A review of minibinder substitutions against ribosomal protein L7ae

The target was the 50S ribosomal protein L7ae from Candidatus Cloacimonadota, or possibly one domain of it. Its site was mostly helical, drawn from both ends of the chain, with nonpolar side chains set among charged ones.

Target sequence: MVKESKEKVANMLRIARKAKAVAMGRIAVERSIKKGETLLIFAGKKENNFMRKRAQDCISKGIKISHLFDDSELSNIFGRQKLTLVAVIDKNFTRGINEILES

Starting minibinder, 91 residues: HRLTPRQQERQRPLQARLEDLAERVGRRLVRAGRRDPEGSERLQRRGFRLIMEALDALNRLTRVITPEEMRRFDREAAELIRALRRIAAAS

The two are predicted to dock like this:
């Protein structure tokens, strides 16, 4: 991943947060997975066990999991201390992020 | 040949306006998609393409900028602001 693409994804996530197109934290992410709203998850290393327990559910629902950002990077992007798990719940933001990642 | 701090300050209105507008349009498009997923599909695709172009333009400001590059940014930002306003009005 080139540095420019990673920064573009970070900026897209900042817009997605303000657009209310993300679920932040374990409770919100789990709820949106159950509702079928989750399309893409960004998880830091602290969330490895949480995501392992839900891996089969994510696979069956077509949810992609990204470790592009580490724990501190996620917290910084969203301006929330110790925030290490975020789900994108809007198809257009997901498409835009995937376009950046695949370029 | 880099912009001075004073030159960068003069450009802030368009940069800030483009940033704010991209965020506002993103929120409107999310709402439109929730209200009318199929009916707003074309609007969402156009709007998100413009948001991506805005982010690309803004990202170029984190690098060395000549006066010519700044004038190009100003023209591009003005065009993007007009286009994004049309998306906002339609959403």
């Amino acid at each position: 991943m080139v540095k420019e693409s990673k920064e573009k994804v970070a900026n897209m996530l900042r817009i997605a947060r303000k657009a209310k197109a993300v679920a932040m934290g374990r409770i919100a992410v789990e709820r949106s997975i159950k509702k079928g709203e989750t399309l893409l998850i960004f998880a830091g290393k602290k969330e490895n066990n949480f995501m392992r327990k839900r891996a089969q559910d994510c696979i069956s629902k077509g949810i992609k999991i990204s470790h592009l950002f580490d724990d501190s990077e996620l917290s910084n992007i969203f301006g929330r201390q110790k925030l290490t798990l975020v789900a994108v719940i809007d198809k257009n933001f997901t498409r835009g992020i995937n376009e950046i990642l695949e370029s | 040949h880099r912009l001075t701090p004073r030159q960068q300050e003069r450009q802030r209105p368009l940069q800030a306006r483009l940033e704010d507008l991209a965020e506002r349009v993103g929120r409107r498009l999310v709402r439109a998609g929730r209200r009318d997923p199929e009916g707003s599909e074309r609007l969402q695709r156009r709007g998100f393409r413009l948001i991506m172009e805005a982010l690309d333009a803004l990202n170029r400001l984190t690098r060395v900028i000549t006066p010519e590059e700044m004038r190009r940014f100003d023209r591009e930002a003005a065009e993007l602001i007009r286009a994004l306003r049309r998306i906002a009005a339609a959403s």

On the binder's second helix, Glu23, Arg27, Val30 and Arg34 met target Lys18, Ala19, Phe93 and Lys20, respectively. Its third helix lay across target Asn92, Met12 and Lys8. All structures and binding effects described here were predicted by computation, and none was measured.

1. The first round tried R63N, at a binder loop arginine that grazed target Glu4. The variant scored level with the starting design, which remained the current lead. Asn63 made no lasting contact, suggesting that the light touch had mattered little.

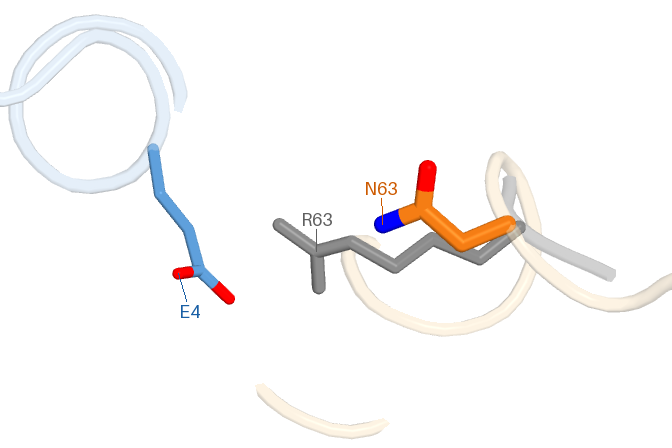
R63N beside target Glu4, with the old side chain gray, the new one orange and target residues blue. The close-ups each come from a single predicted structure, whose polar contacts are dashed; the text counts only contacts that most of the models share.

2. G26N added a side chain to the second helix, where glycine had just reached target Ala19 and Phe93. It came out far behind in the prediction. The binder could not be placed reliably, perhaps because the helix ran too close to the target to leave room for asparagine.

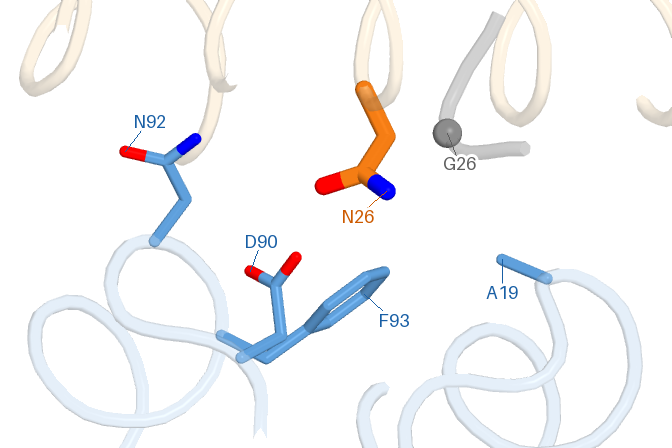
G26N with target Ala19, Asp90, Asn92 and Phe93.

3. F48Y put a hydroxyl on the third-helix ring that rested against target Asn92 and Phe93. The variant scored far below the current lead. Tyr48 kept both partners, so the contacts did not explain the loss, though partly burying a polar group may have been costly.

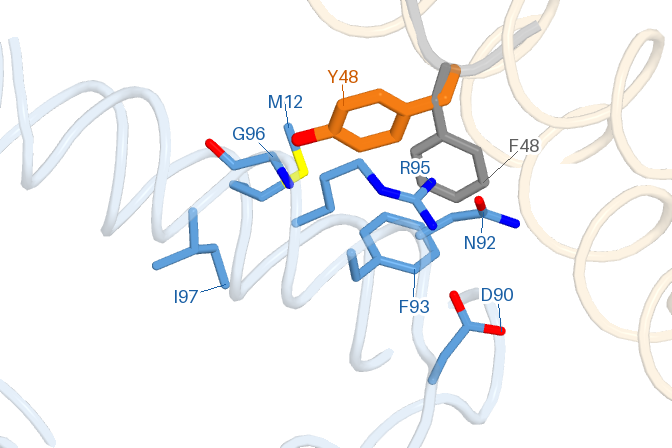
F48Y among target Met12, Asp90, Asn92 and Phe93.

4. M52L replaced a third-helix methionine lying against target Met12, Gly96 and Ile100. It scored above the starting design and became the current lead. Leu52 held target Met12 and Ile100, and binder Ile51 now reached that methionine too. The less flexible leucine probably fitted this nonpolar patch more snugly.

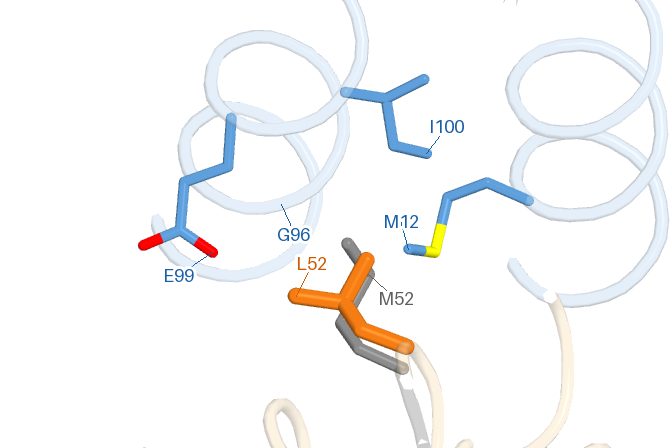
M52L with target Met12, Gly96 and Ile100.

5. N59A shortened a third-helix asparagine that by then only brushed target Glu4. The substitution came out ahead and was carried forward with Leu52. Ala59 settled against target Lys8; its methyl group may have suited the lysine's hydrocarbon stem, and alanine also favors helices.

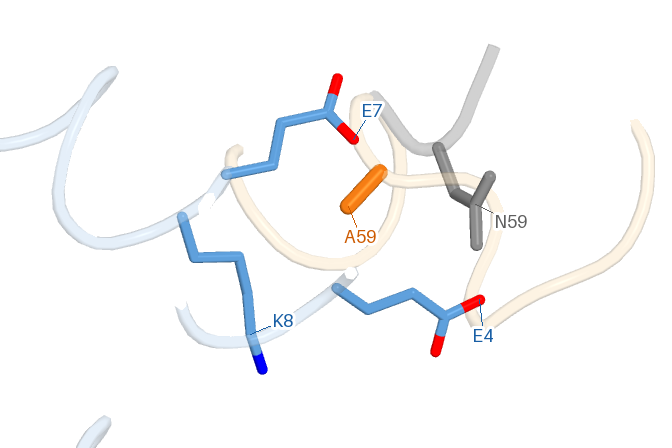
N59A near target Glu4, Glu7 and Lys8.

6. This round combined E23L, F48Y, L52V and R60N. Binder Glu23 had formed a salt bridge with target Lys18, and Arg60 had grazed target Glu4. Phe48 had covered target Met12, Asn92 and Phe93, and Leu52 target Met12 and Ile100. The combination was inferior by the score. Leu23 met target Lys18 and Ala19 without the bridge, Tyr48 shifted toward target Arg95, Gly96 and Glu99, and Val52 lost target Met12. Poorer cover of the nonpolar patch may have outweighed new backbone hydrogen bonds to target Lys91 and Asn92, but no single substitution could be blamed.

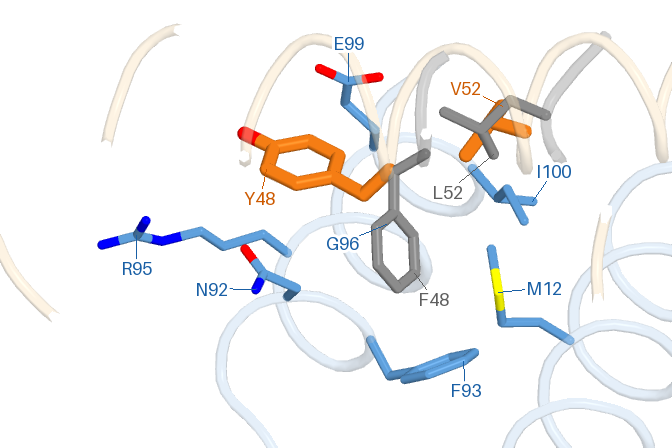
F48Y and L52V with target Met12, Asn92, Phe93 and Ile100.

7. L29V trimmed a second-helix leucine with no regular target partner. The prediction was essentially unchanged, and leucine stayed. Val29 skimmed target Asn92, while contacts gained and lost elsewhere may have balanced.

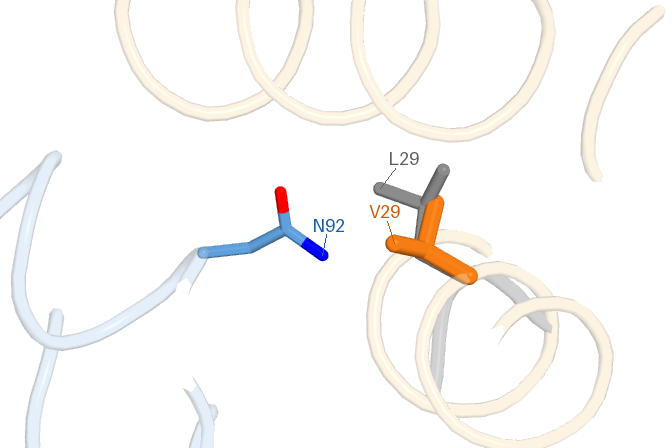
L29V beside target Asn92.

8. A59D placed an acid where alanine had leaned on target Lys8. It scored below the current lead. Asp59 still touched that lysine but also pressed against target Glu4, so repulsion between the acids was a likely cause.

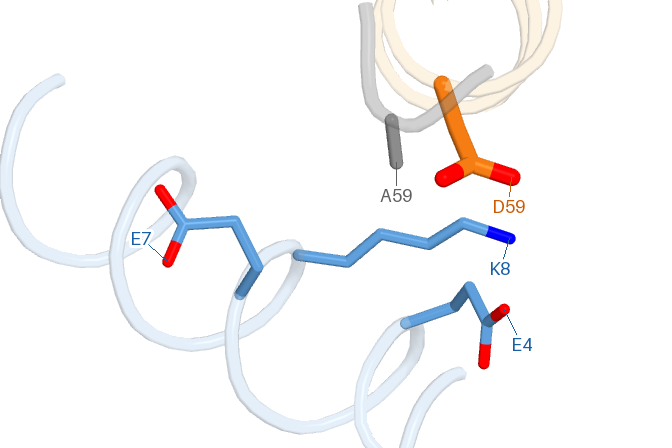
A59D with target Glu4, Glu7 and Lys8.

9. R28L changed a second-helix arginine that lacked any persistent target contact. The two designs scored alike, and the substitution was not kept. Leu28 also stayed off the interface, which probably explained the tie.

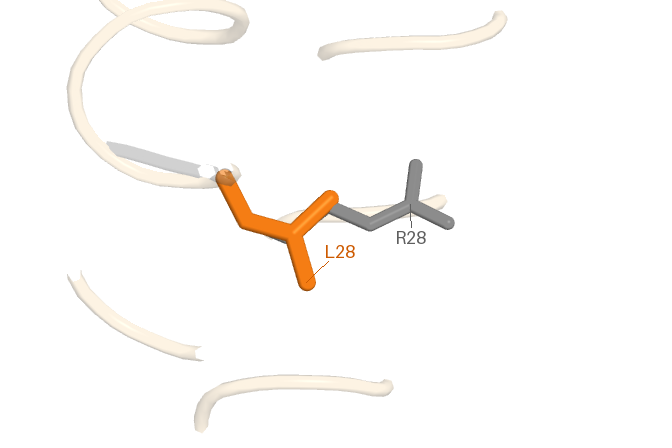
R28L, with no target residue near enough to draw.

10. R2E, R34S, L52A and L55K came together. Binder Arg2 had sat near target Lys3, and Arg34 had hydrogen-bonded to the backbone of target Lys20. Leu52 had touched target Met12 and Ile100, and Leu55 target Lys8, Asn11 and Met12. By the score, the variant was greatly inferior. No dependable binding arrangement emerged. Shrinking one leucine and charging the other plausibly disrupted the nonpolar core of the interface, although the four effects could not be separated.

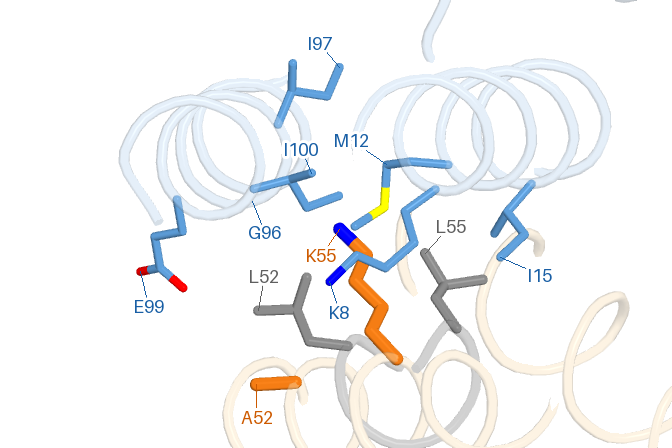
L55K and L52A overlaid on the earlier design's pose, with target Lys8, Met12, Ile15 and Ile100.

11. L61G removed a third-helix side chain that had no stable hold on the target. It came out about even and was not adopted. Gly61 made no regular contact either, and the helix apparently tolerated flexibility this near its end.

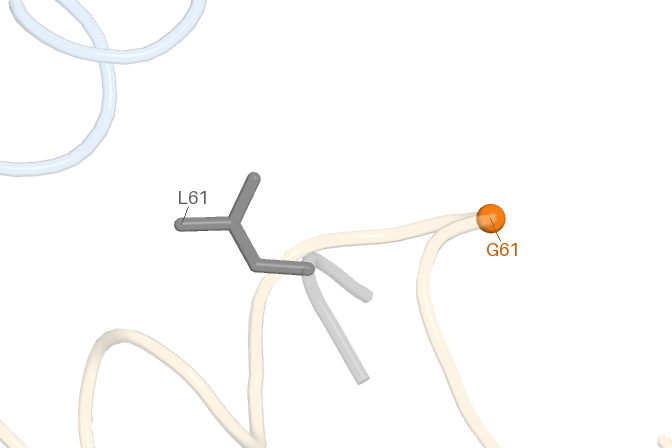
L61G, with the old binder overlaid on the new pose and no target residue within drawing range.

12. The next round joined E23N, R34F, E41D and L61W. Binder Glu23 and Arg34 had bonded to target Lys18 and Lys20, Glu41 had brushed target Lys91 and Arg95, and Leu61 had lacked a partner. The set scored far below the current lead. Asn23 only grazed target Ile15 and Lys18, Phe34 and Trp61 made no lasting contact, and binder Arg27 left target Lys18. Asp41 gained a salt bridge to target Arg95, which seemingly could not offset the second helix's lost polar links.

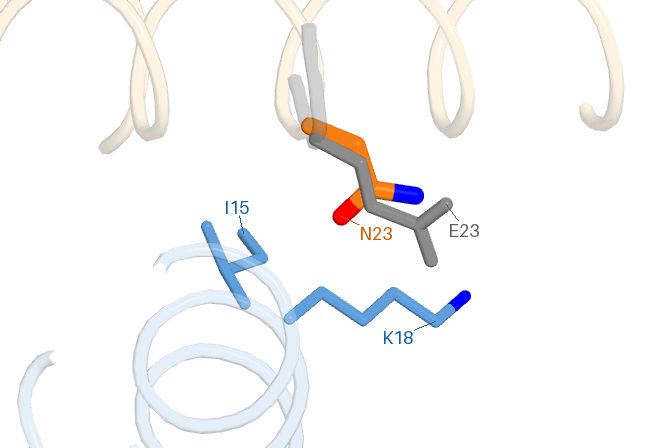
E23N with target Ile15 and Lys18.

13. R2S removed a positive charge from a binder loop near target Lys3. The score hardly moved, so arginine stayed. Ser2 had no consistent partner, implying that any earlier repulsion had cost little.

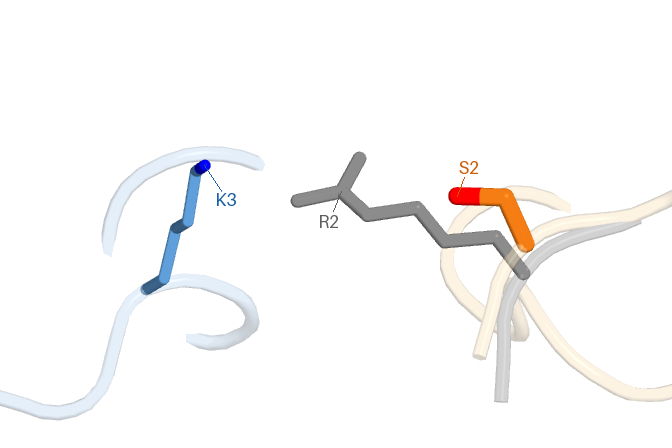
R2S beside target Lys3.

14. L61M returned to the unengaged leucine late in the third helix. It scored on a par with the current lead and was set aside. Methionine likewise found no steady target contact.

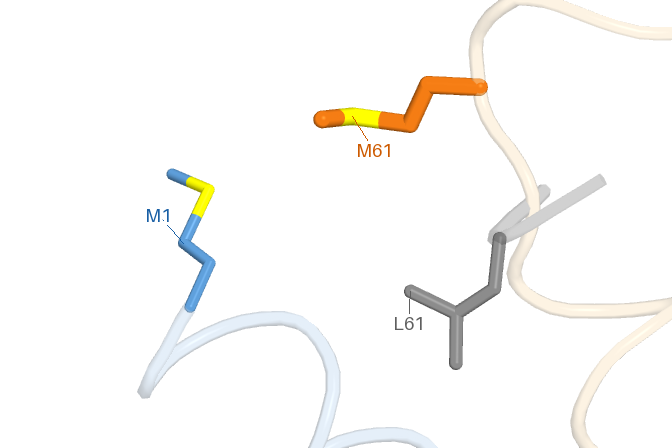
L61M near target Met1, with the old binder overlaid on the new pose.

15. L61V put a shorter, branched side chain at the same noncontacting position. Neither design came out clearly ahead, and leucine remained. Val61 also stayed clear of the target, consistent with a position that contributed little to predicted binding.

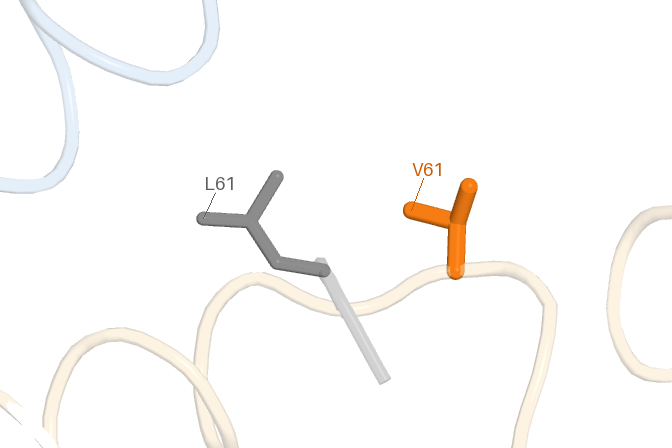
L61V, with the old binder overlaid on the new pose and no target residue close enough to show.

16. E19M, E41R, Q44R and L55A were made together. Binder Glu19, on the second helix, had lacked a partner, and Glu41 had skimmed target Lys91 and Arg95. Gln44 had hydrogen-bonded to target Asn92, and Leu55 had lain against target Lys8, Asn11 and Met12. The variant was superior by the score, and all four substitutions entered the current lead. Met19 reached target Asn11 and Ile15, while Ala55 kept target Met12 and made a backbone hydrogen bond to target Asn11. Arg41 and Arg44 touched little or nothing. Binder Glu23 gained target Ile15 but lost its salt bridge, and Arg27 moved from target Lys18 to Lys20. A closer fit around target Asn11 and Ile15 may have driven the gain, but no substitution was tested alone.

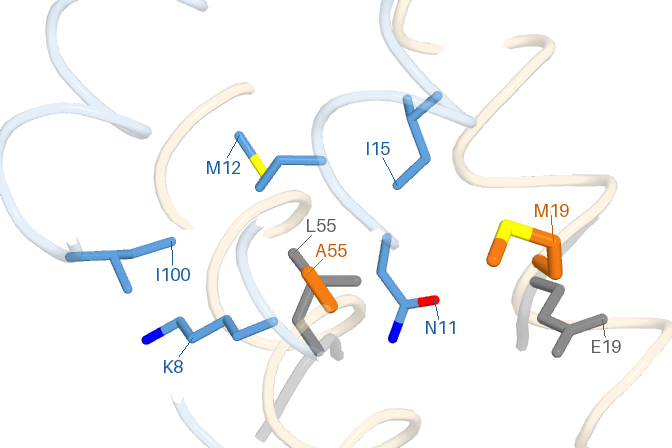
L55A and E19M with target Lys8, Asn11, Met12 and Ile15.

17. M19H, R49Q, I51M and D56E followed. Binder Met19 had touched target Asn11 and Ile15, and Ile51 target Met12 and Ile15. Asp56 had formed a salt bridge with target Lys8, while Arg49 had no regular partner. The prediction put this variant far behind. His19 merely grazed target Asn11 and Arg14, Met51 traded target Met12 for Phe93, and Gln49 stayed unengaged. Glu56 met target Lys8 without the bridge, and binder Thr62 and Arg63 lost target Glu7 and Glu4. These scattered losses probably added up.

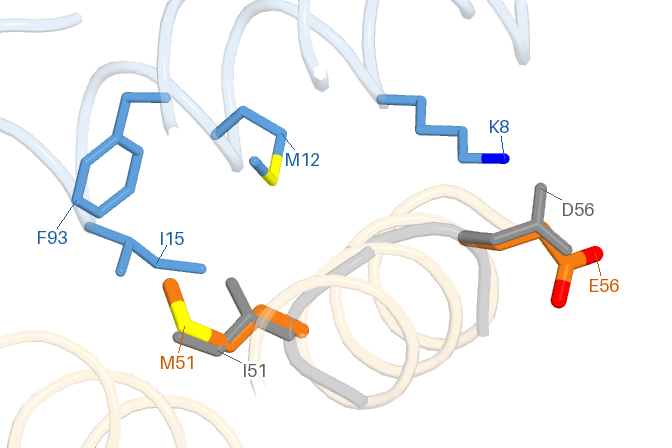
I51M and D56E with target Lys8, Met12, Ile15 and Phe93.

18. This round tried E23I, F48Y, D56E and R60I. Binder Glu23 had rested on target Ile15 and Lys18, and Phe48 on target Asn92 and Phe93. Asp56 had paired with target Lys8, and Arg60 had brushed target Glu4. The variant scored below the current lead. Tyr48 gained a hydrogen bond to target Asp90, and Ile60 a backbone one to target Glu7. However, Ile23 kept only target Lys18, Glu56 again lacked the salt bridge, and binder Ala59 left target Lys8. The new bonds apparently did not repay those losses.

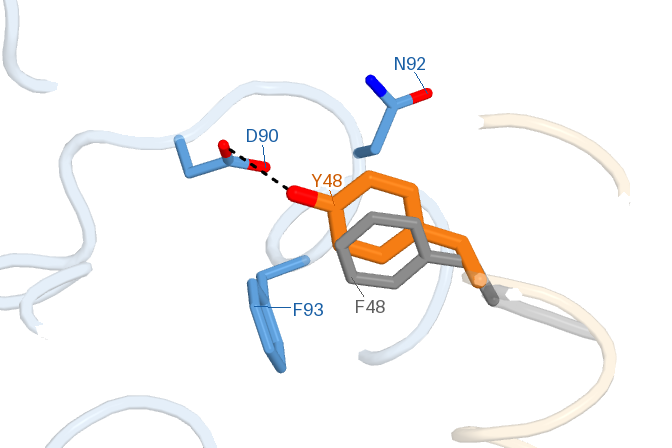
F48Y with target Asp90, Asn92 and Phe93.

The best design came from round 16 and carried E19M, E41R, Q44R, M52L, L55A and N59A. It scored far above the start, and its interface was predicted with confidence.

Final sequence: HRLTPRQQERQRPLQARLMDLAERVGRRLVRAGRRDPEGSRRLRRRGFRLILEAADALARLTRVITPEEMRRFDREAAELIRALRRIAAAS

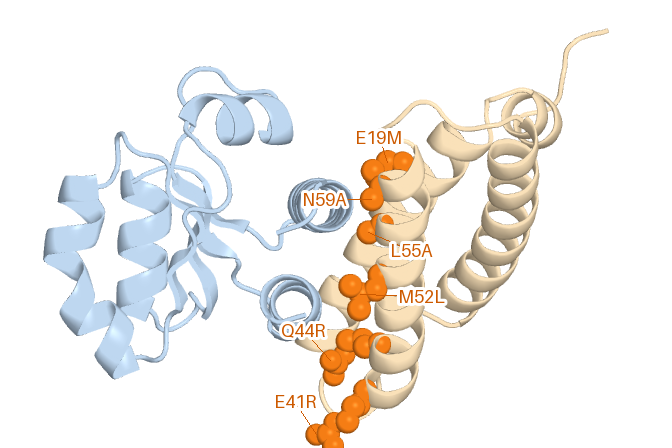
The whole final complex, with the target pale blue, the binder pale orange and side chains changed from the start as orange spheres.

The predictions favored nonpolar cover for target Met12, Ile15, Phe93 and Ile100, supplied by binder Met19, Ala22, Val30, Phe48, Ile51, Leu52 and Ala55. Single substitutions gave the firmest evidence, supporting glycine at binder position 26, phenylalanine at 48, leucine at 52 and alanine at 59. Met19 and Ala55 were supported only as part of a group. At the rim, the best model paired binder Asp56 with target Lys8 and binder Arg34 with the backbone of target Lys20, and laid binder Glu23 against target Ile15 and Lys18. Every variant replacing one of these three fell behind, though always with other substitutions present.

The predictions disfavored asparagine at binder position 26, tyrosine at 48 and aspartate at 59, and, less certainly, smaller side chains at 52 or lysine at 55. Single changes at binder positions 2, 28, 29, 61 and 63 made little difference. Overall, they favored close-fitting nonpolar side chains across the center of the site, with polar partners around its edge.